Minibinder variants against GTP-dependent dephospho-CoA kinase

The target is GTP-dependent dephospho-CoA kinase: MDRLPLELPSSLRQEFKSPFGPVYTDVTQFLTDAGRPIIAVGDIVTYHLQTVDYTPAVAVIDGQTKRESVDETVKAALSKHNKRIDVENQPGTISIALLEALQTAVETPESVMIVVDGEEDLATLPAVLVARPGGTVVYGQPDQGMVRIAVTPETKITMSRLLKRMDGDAAAAFDRLGVDRSGDKK

The starting minibinder is: NNNDSDLTVTVSIGSLEWRSFRLDGDFFVVYWKDDVLQIFSDADDEPVEVPIPDDGERRTYSVILDLSSGNEYRADIVAKDGILTVTLILIKQ

Predicted structure:
Amino acid sequence: MDRLPLELPSSLRQEFKSPFGPVYTDVTQFLTDAGRPIIAVGDIVTYHLQTVDYTPAVAVIDGQTKRESVDETVKAALSKHNKRIDVENQPGTISIALLEALQTAVETPESVMIVVDGEEDLATLPAVLVARPGGTVVYGQPDQGMVRIAVTPETKITMSRLLKRMDGDAAAAFDRLGVDRSGDKK
Amino acid sequence: NNNDSDLTVTVSIGSLEWRSFRLDGDFFVVYWKDDVLQIFSDADDEPVEVPIPDDGERRTYSVILDLSSGNEYRADIVAKDGILTVTLILIKQ
Repeated sequence: MDRLPLELPSSLRQEFKSPFGPVYTDVTQFLTDAGRPIIAVGDIVTYHLQTVDYTPAVAVIDGQTKRESVDETVKAALSKHNKRIDVENQPGTISIALLEALQTAVETPESVMIVVDGEEDLATLPAVLVARPGGTVVYGQPDQGMVRIAVTPETKITMSRLLKRMDGDAAAAFDRLGVDRSGDKK
Repeated sequence: NNNDSDLTVTVSIGSLEWRSFRLDGDFFVVYWKDDVLQIFSDADDEPVEVPIPDDGERRTYSVILDLSSGNEYRADIVAKDGILTVTLILIKQ
């Protein structure tokens, strides 16, 4: 329990009700403003990128068994030349499998689709933590649009604090993301 | 890691470059902006700031970071040739 997965406590839910960055309803304007590489979290934002023929470096989407009627369009938009990693991630959690998939994906030269059996929305937190400086994480805010999170000193600090406030072994989570040692020693 | 109690990073003076890393459970972001080296941690709301002018002079600095996490670090900083070499050393847990 204490180690894994990380679980979202009820006291932290308020932090997710407000967007973590500017909100876009125009995917072309989002792409103009967003630094690369882009990590997309959610089926809808991934689909919007595809409508303008943009493939993000990493896309994190729901498992097929839960969204059968929606996934035909998403599968068609994302099928060619992407690598695929399948993970389980229970609602309200961040699993080891999701953390390791994110770490693997950002190190992979080809675009990667992480297919989640469960819920993927908390992936936004570790995605910012593993992302390269100058990159972007994009996710959907219900009834508002696409949220752009620039990967900056401030957003990394914000996400580190949120991850550490989840129930579970945050140190183990950082280890699985590969965040522990990024100094000049290597 | 190397089981070390320190870690060294470099950032360039006059650029938007920044570095992030963890040491003993604390998450840090380090960068230079507007003649000040900023050392942010996720343990505290305010950065530790070290004034370091962009004047080309070799300088050395040492500051103590007493974090709200309970950890104490010493930051040793060498400014030379437009590069800041920052070594954080854990001195108390």

All structures and effects on binding described here come from computation rather than measurement.

Round 1 makes W18D+R22A in the binder's second strand. Trp18 lies against the target's Pro133, Val151, Thr152, Pro153 and Lys156, while Arg22 touches target Phe174 and Val179 and forms a salt bridge with Asp180. The prediction is a better binder, and it becomes the parent. Asp18 keeps only the prolines, and Ala22 keeps Phe174 and Asp180. Elsewhere, binder Ser20 hydrogen-bonds to target Lys156, Asp26 pairs with Lys164, and Phe27 reaches Leu129. Shorter side chains may let the sheet settle differently, but neither substitution can be credited alone.

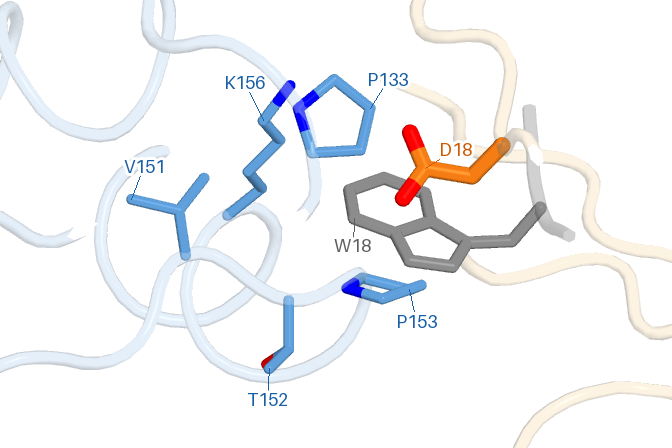
W18D, with the old side chain in gray, the new in orange, and target residues including Pro133, Pro153 and Lys156 in blue. Each close-up shows one of several predicted models, with close polar atoms joined by dashes; only those that persist from model to model count as bonds in the text.

Round 2 makes F21D+F27M. Phe21, in the second strand, grazes target Val179 and Ser182; Phe27, in the third, sits among Leu129, Lys156, Ile157, Ser160, Phe174 and Val179. The pair is expected to weaken binding greatly, so the parent stays. The binder shifts, Asp21 skims target Gly178, and Met27 retains only Ser160 and Phe174. Losing the ring from a largely hydrophobic patch is a plausible cause, though the new charge may contribute.

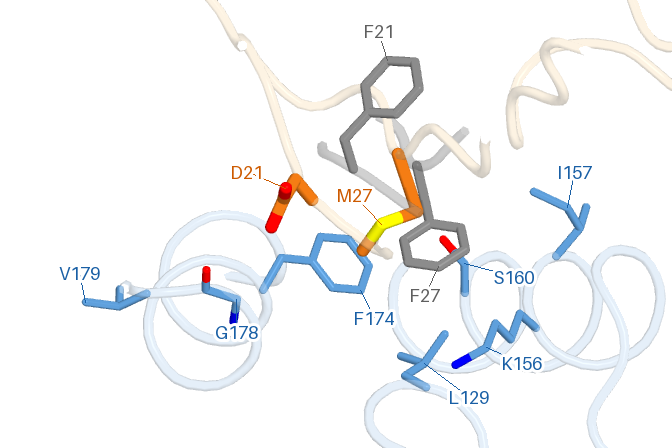
F21D+F27M, with target residues including Leu129, Ser160, Phe174 and Val179.

Round 3 makes F21I, replacing the same lightly engaged ring near target Val179 and Ser182. Set against the parent, the variant has superior predicted binding and takes its place. Ile21 only brushes target Val179 and Asp180, but the binder moves, bringing its Val9 against Arg181 and losing the bond from Ser20 to Lys156. The gain may be indirect, since a beta-branched side chain suits a strand.

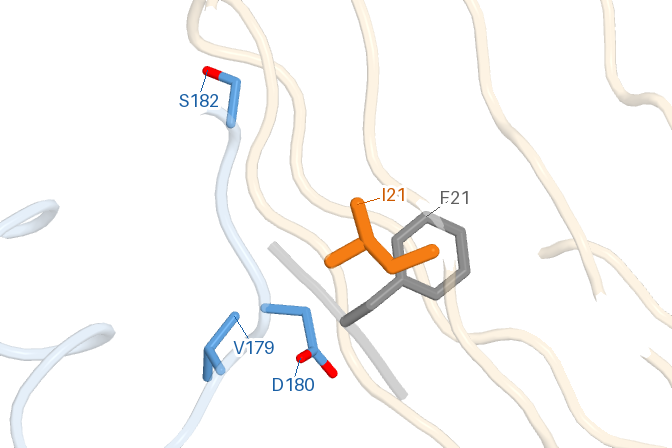
F21I, with target Val179, Asp180 and Ser182.

Round 4 makes G25Y at a loop glycine whose backbone hydrogen-bonds to target Lys164. Under this substitution, the modelled interface becomes much weaker, and the parent is kept. Tyr25 retains the bond and adds contact with target Ala171, so the contacts do not explain the loss. The loop may need a backbone shape that glycine adopts more easily.

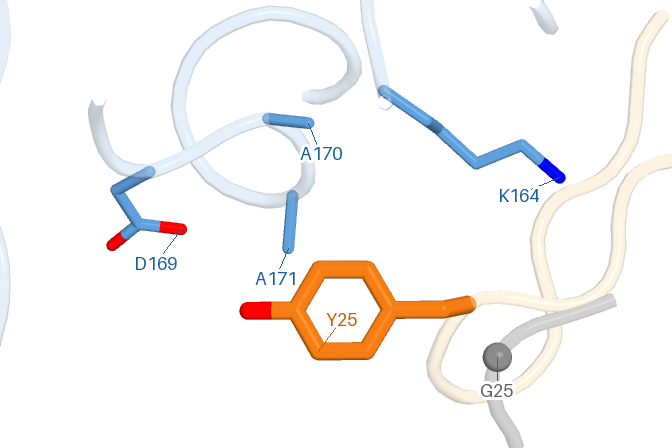
G25Y, with target Lys164, Asp169, Ala170 and Ala171.

Round 5 makes D6Y+A22M. Asp6, in the binder's first helix, has a backbone hydrogen bond to target Ser182, and Ala22 pairs backbone to backbone with Asp180. The computed effect is neutral for binding, and neither change is kept. Met22 reaches target Lys164, Phe174 and Arg181, while Tyr6 loses the bond to Ser182. A gain and a loss may be cancelling.

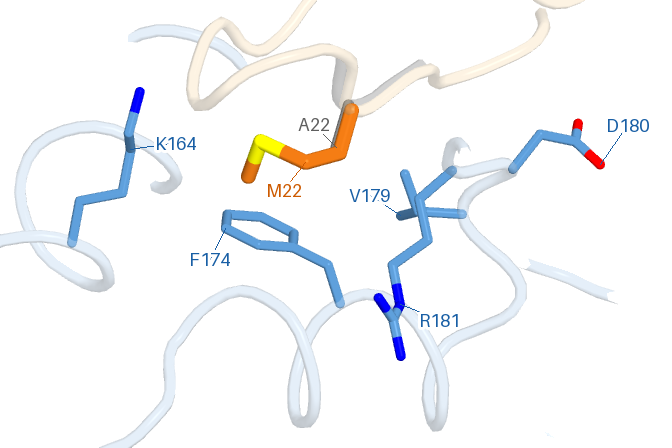
A22M, with target residues including Lys164, Phe174 and Arg181.

Round 6 makes Y31D in the third strand, where Tyr31 rests on target Pro133 and Pro153. If the binder takes on this substitution, its engagement is predicted to be severely impaired, so the parent stands. The variant cannot be placed reliably on the target. A charged carboxylate is probably a poor partner for these nonpolar rings.

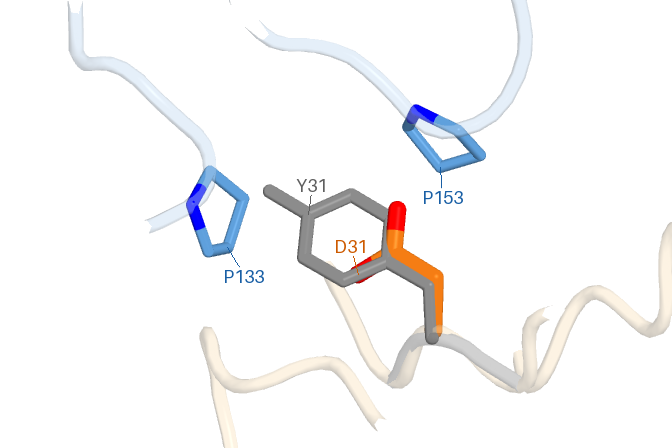
Y31D laid onto the parent's pose, with target Pro133 and Pro153.

Round 7 makes A22K+V29F. Ala22 bonds to the backbone of target Asp180, and Val29, in the third strand, touches Pro153 and Ile157. The prediction is a much worse binder, which is dropped. No dependable binding arrangement emerges. Phe29 may crowd the target's helix, or Lys22 may be repelled by target Lys164 and Arg181; the two effects cannot be separated.

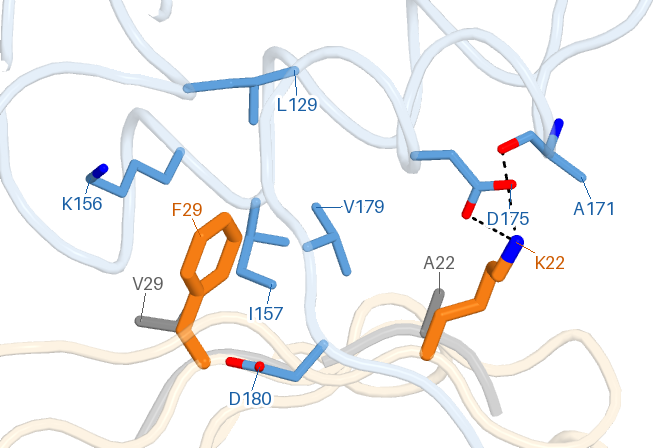
A22K+V29F, with target residues including Lys156, Ile157 and Asp180.

Round 8 makes D6S+Y31D, changing the residue bonded to target Ser182 and the ring on Pro133 and Pro153. The combination is expected to weaken binding sharply and is set aside. Its position on the target is too uncertain to give contacts. Y31D does the same alone, so it probably suffices as an explanation, leaving the effect of D6S unknown.

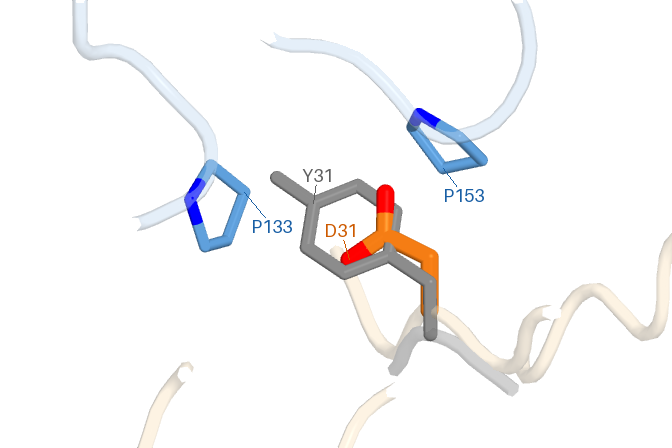
Y31D in the double variant, laid onto the parent's pose beside target Pro133 and Pro153.

Round 9 makes L16M in the second strand, where Leu16 just reaches target Pro133. Compared with the parent, the variant is about equal in predicted binding and is not adopted. Met16 makes the same glancing contact, suggesting that this position is too peripheral for a conservative swap to matter.

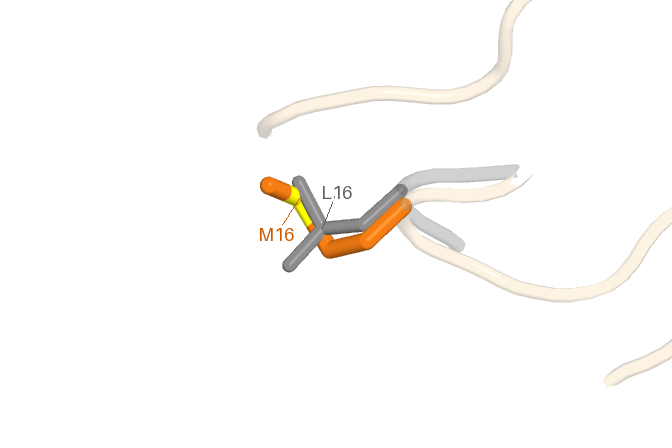
L16M, with no target residue near enough to be drawn.

Round 10 makes A22Y, at the alanine that pairs with the backbone of target Asp180. Under A22Y, the modelled interface becomes stronger, and this variant is the new parent. Tyr22 keeps that bond and lies against target Lys164, Ala171, Phe174 and Arg181, while binder Thr8 gains a backbone bond to Gly183. Binder Phe27 loses touch with Ile157. The broad, uncharged ring probably suits a surface made of nonpolar residues and the aliphatic stems of lysine and arginine.

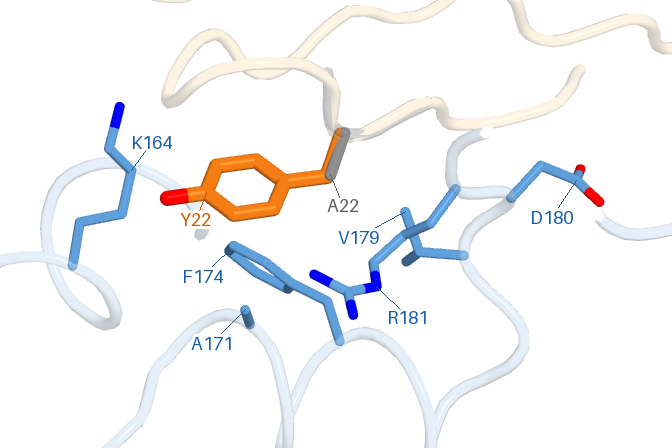
A22Y, with target residues including Lys164, Ala171, Phe174 and Arg181.

Round 11 makes Y22E, replacing that ring among target Lys164, Ala171, Phe174 and Arg181. The computed effect is strongly unfavorable for binding, so Tyr22 stays. Glu22 keeps the backbone bond and Phe174 and forms a salt bridge with Arg181, but loses Lys164 and Ala171. An ion pair apparently cannot make up for the ring's packing.

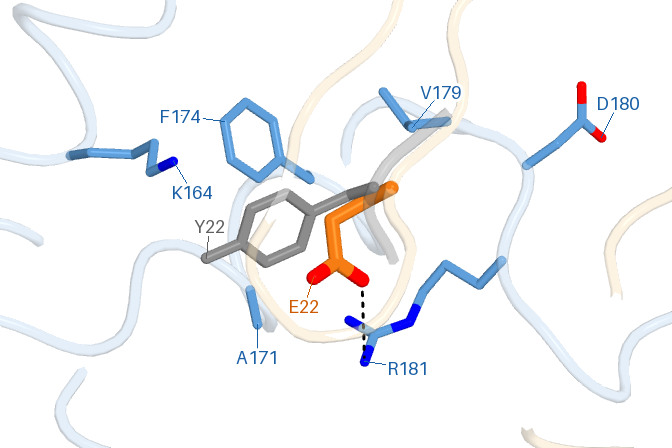
Y22E, with target residues including Lys164, Ala171, Phe174 and Arg181.

Round 12 makes F40Y in the fourth strand, where Phe40 covers target Pro153, Glu154 and Ile157. If the binder takes on F40Y, its predicted engagement is roughly preserved, and the parent remains. Tyr40 keeps those contacts and hydrogen-bonds to Glu154, while binder Thr8 loses its bond to Gly183. The new bond may do little more than replace bonds to water.

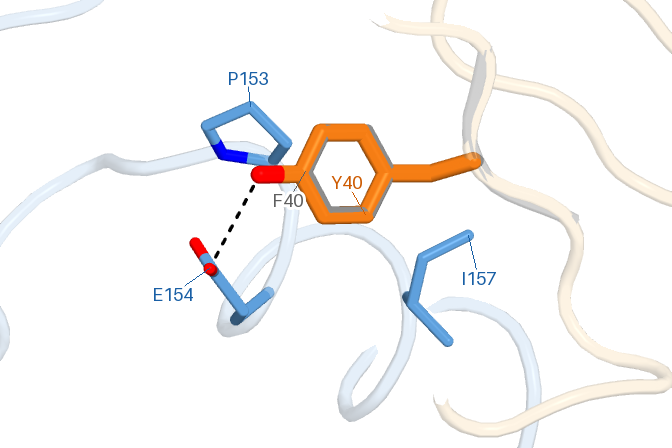
F40Y, with target Pro153, Glu154 and Ile157.

Round 13 makes T8S in the first strand, where Thr8 pairs with the backbone of target Gly183. The prediction is a neutral change, which is not carried forward. Ser8 makes a backbone bond to target Ser182 instead, and binder Ser5 also lets go of Gly183. With contact running through the backbone, threonine's methyl group seems dispensable.

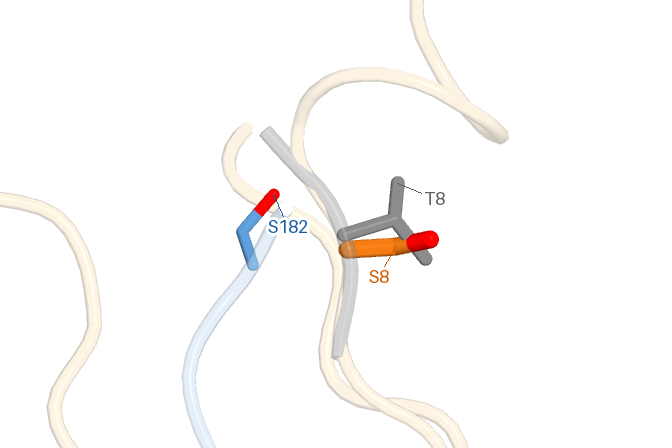
T8S, with target Ser182.

Round 14 makes I21N+F27Q. Ile21 skims target Val179 and Asp180, and Phe27 nestles against Leu129, Ser160, Phe174 and Val179. These substitutions are expected to weaken binding greatly and are discarded. No trustworthy model of the complex results. As in round 2, both positions change together; a polar amide probably suits the hydrophobic patch poorly, and Asn21 may also unsettle the binder's strand.

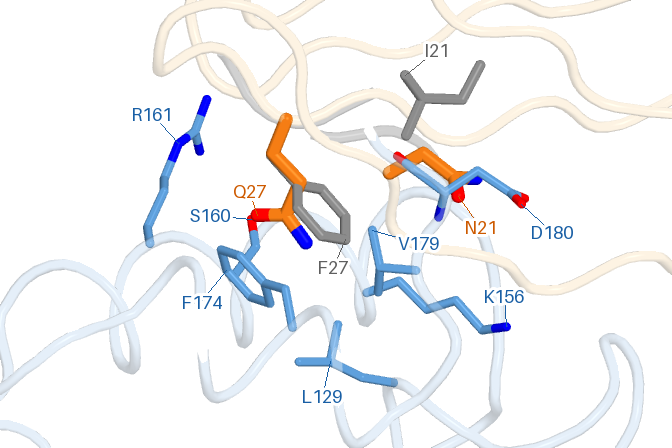
I21N+F27Q laid onto the parent's pose, with target residues including Leu129, Phe174 and Val179.

Round 15 makes Y31V, again at the ring on target Pro133 and Pro153. Set against the parent, the variant is indistinguishable in predicted binding, and Tyr31 is retained. Val31 only grazes Pro153, while binder Phe27, Val29 and Asp42 gain contacts with target Ile157, Lys156 and Ser160, respectively. This suggests that aspartate's cost here comes from its charge or its poor fit to a strand, more than from losing the ring.

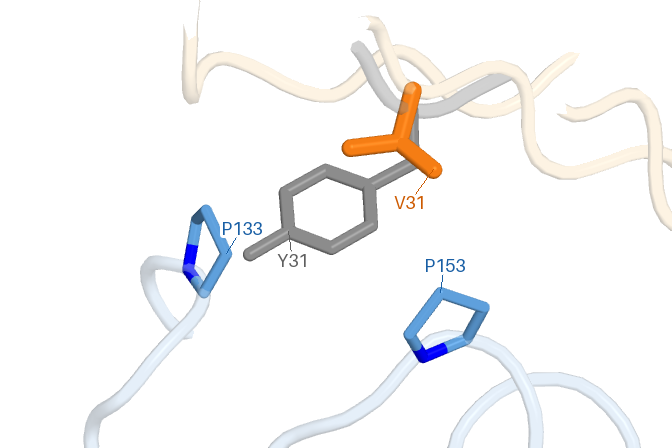
Y31V, with target Pro133 and Pro153.

The best design comes from round 10, differs from the start by W18D+F21I+R22Y, and is predicted to bind far better: NNNDSDLTVTVSIGSLEDRSIYLDGDFFVVYWKDDVLQIFSDADDEPVEVPIPDDGERRTYSVILDLSSGNEYRADIVAKDGILTVTLILIKQ

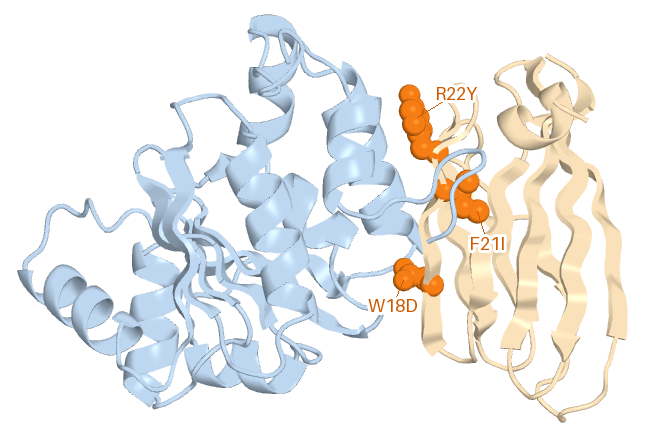
The final complex, with the target in pale blue, the binder in pale orange, and side chains that differ from the start as orange spheres.

The predictions favor a binder that lays a largely nonpolar sheet against the target's helices and pairs its backbone with the target's loop from Asp180 to Gly183. The clearest side-chain preference is for tyrosine at binder position 22, against target Lys164, Ala171, Phe174 and Arg181. Phenylalanine at 27 also appears important, although it is never changed alone. Isoleucine is favored over phenylalanine at 21, position 31 accepts tyrosine or valine, and 40 accepts phenylalanine or tyrosine. Around this core, binder Asp18, Asp42 and Asp45 meet the target's positive Lys156, Lys164 and Arg161, though their separate contributions are untested.

The predictions argue against acidic residues at binder positions 22 and 31, and against a bulky ring in place of Gly25. Paired substitutions also suggest avoiding polar residues at 21 together with loss of the ring at 27, and lysine at 22 together with a large side chain at 29.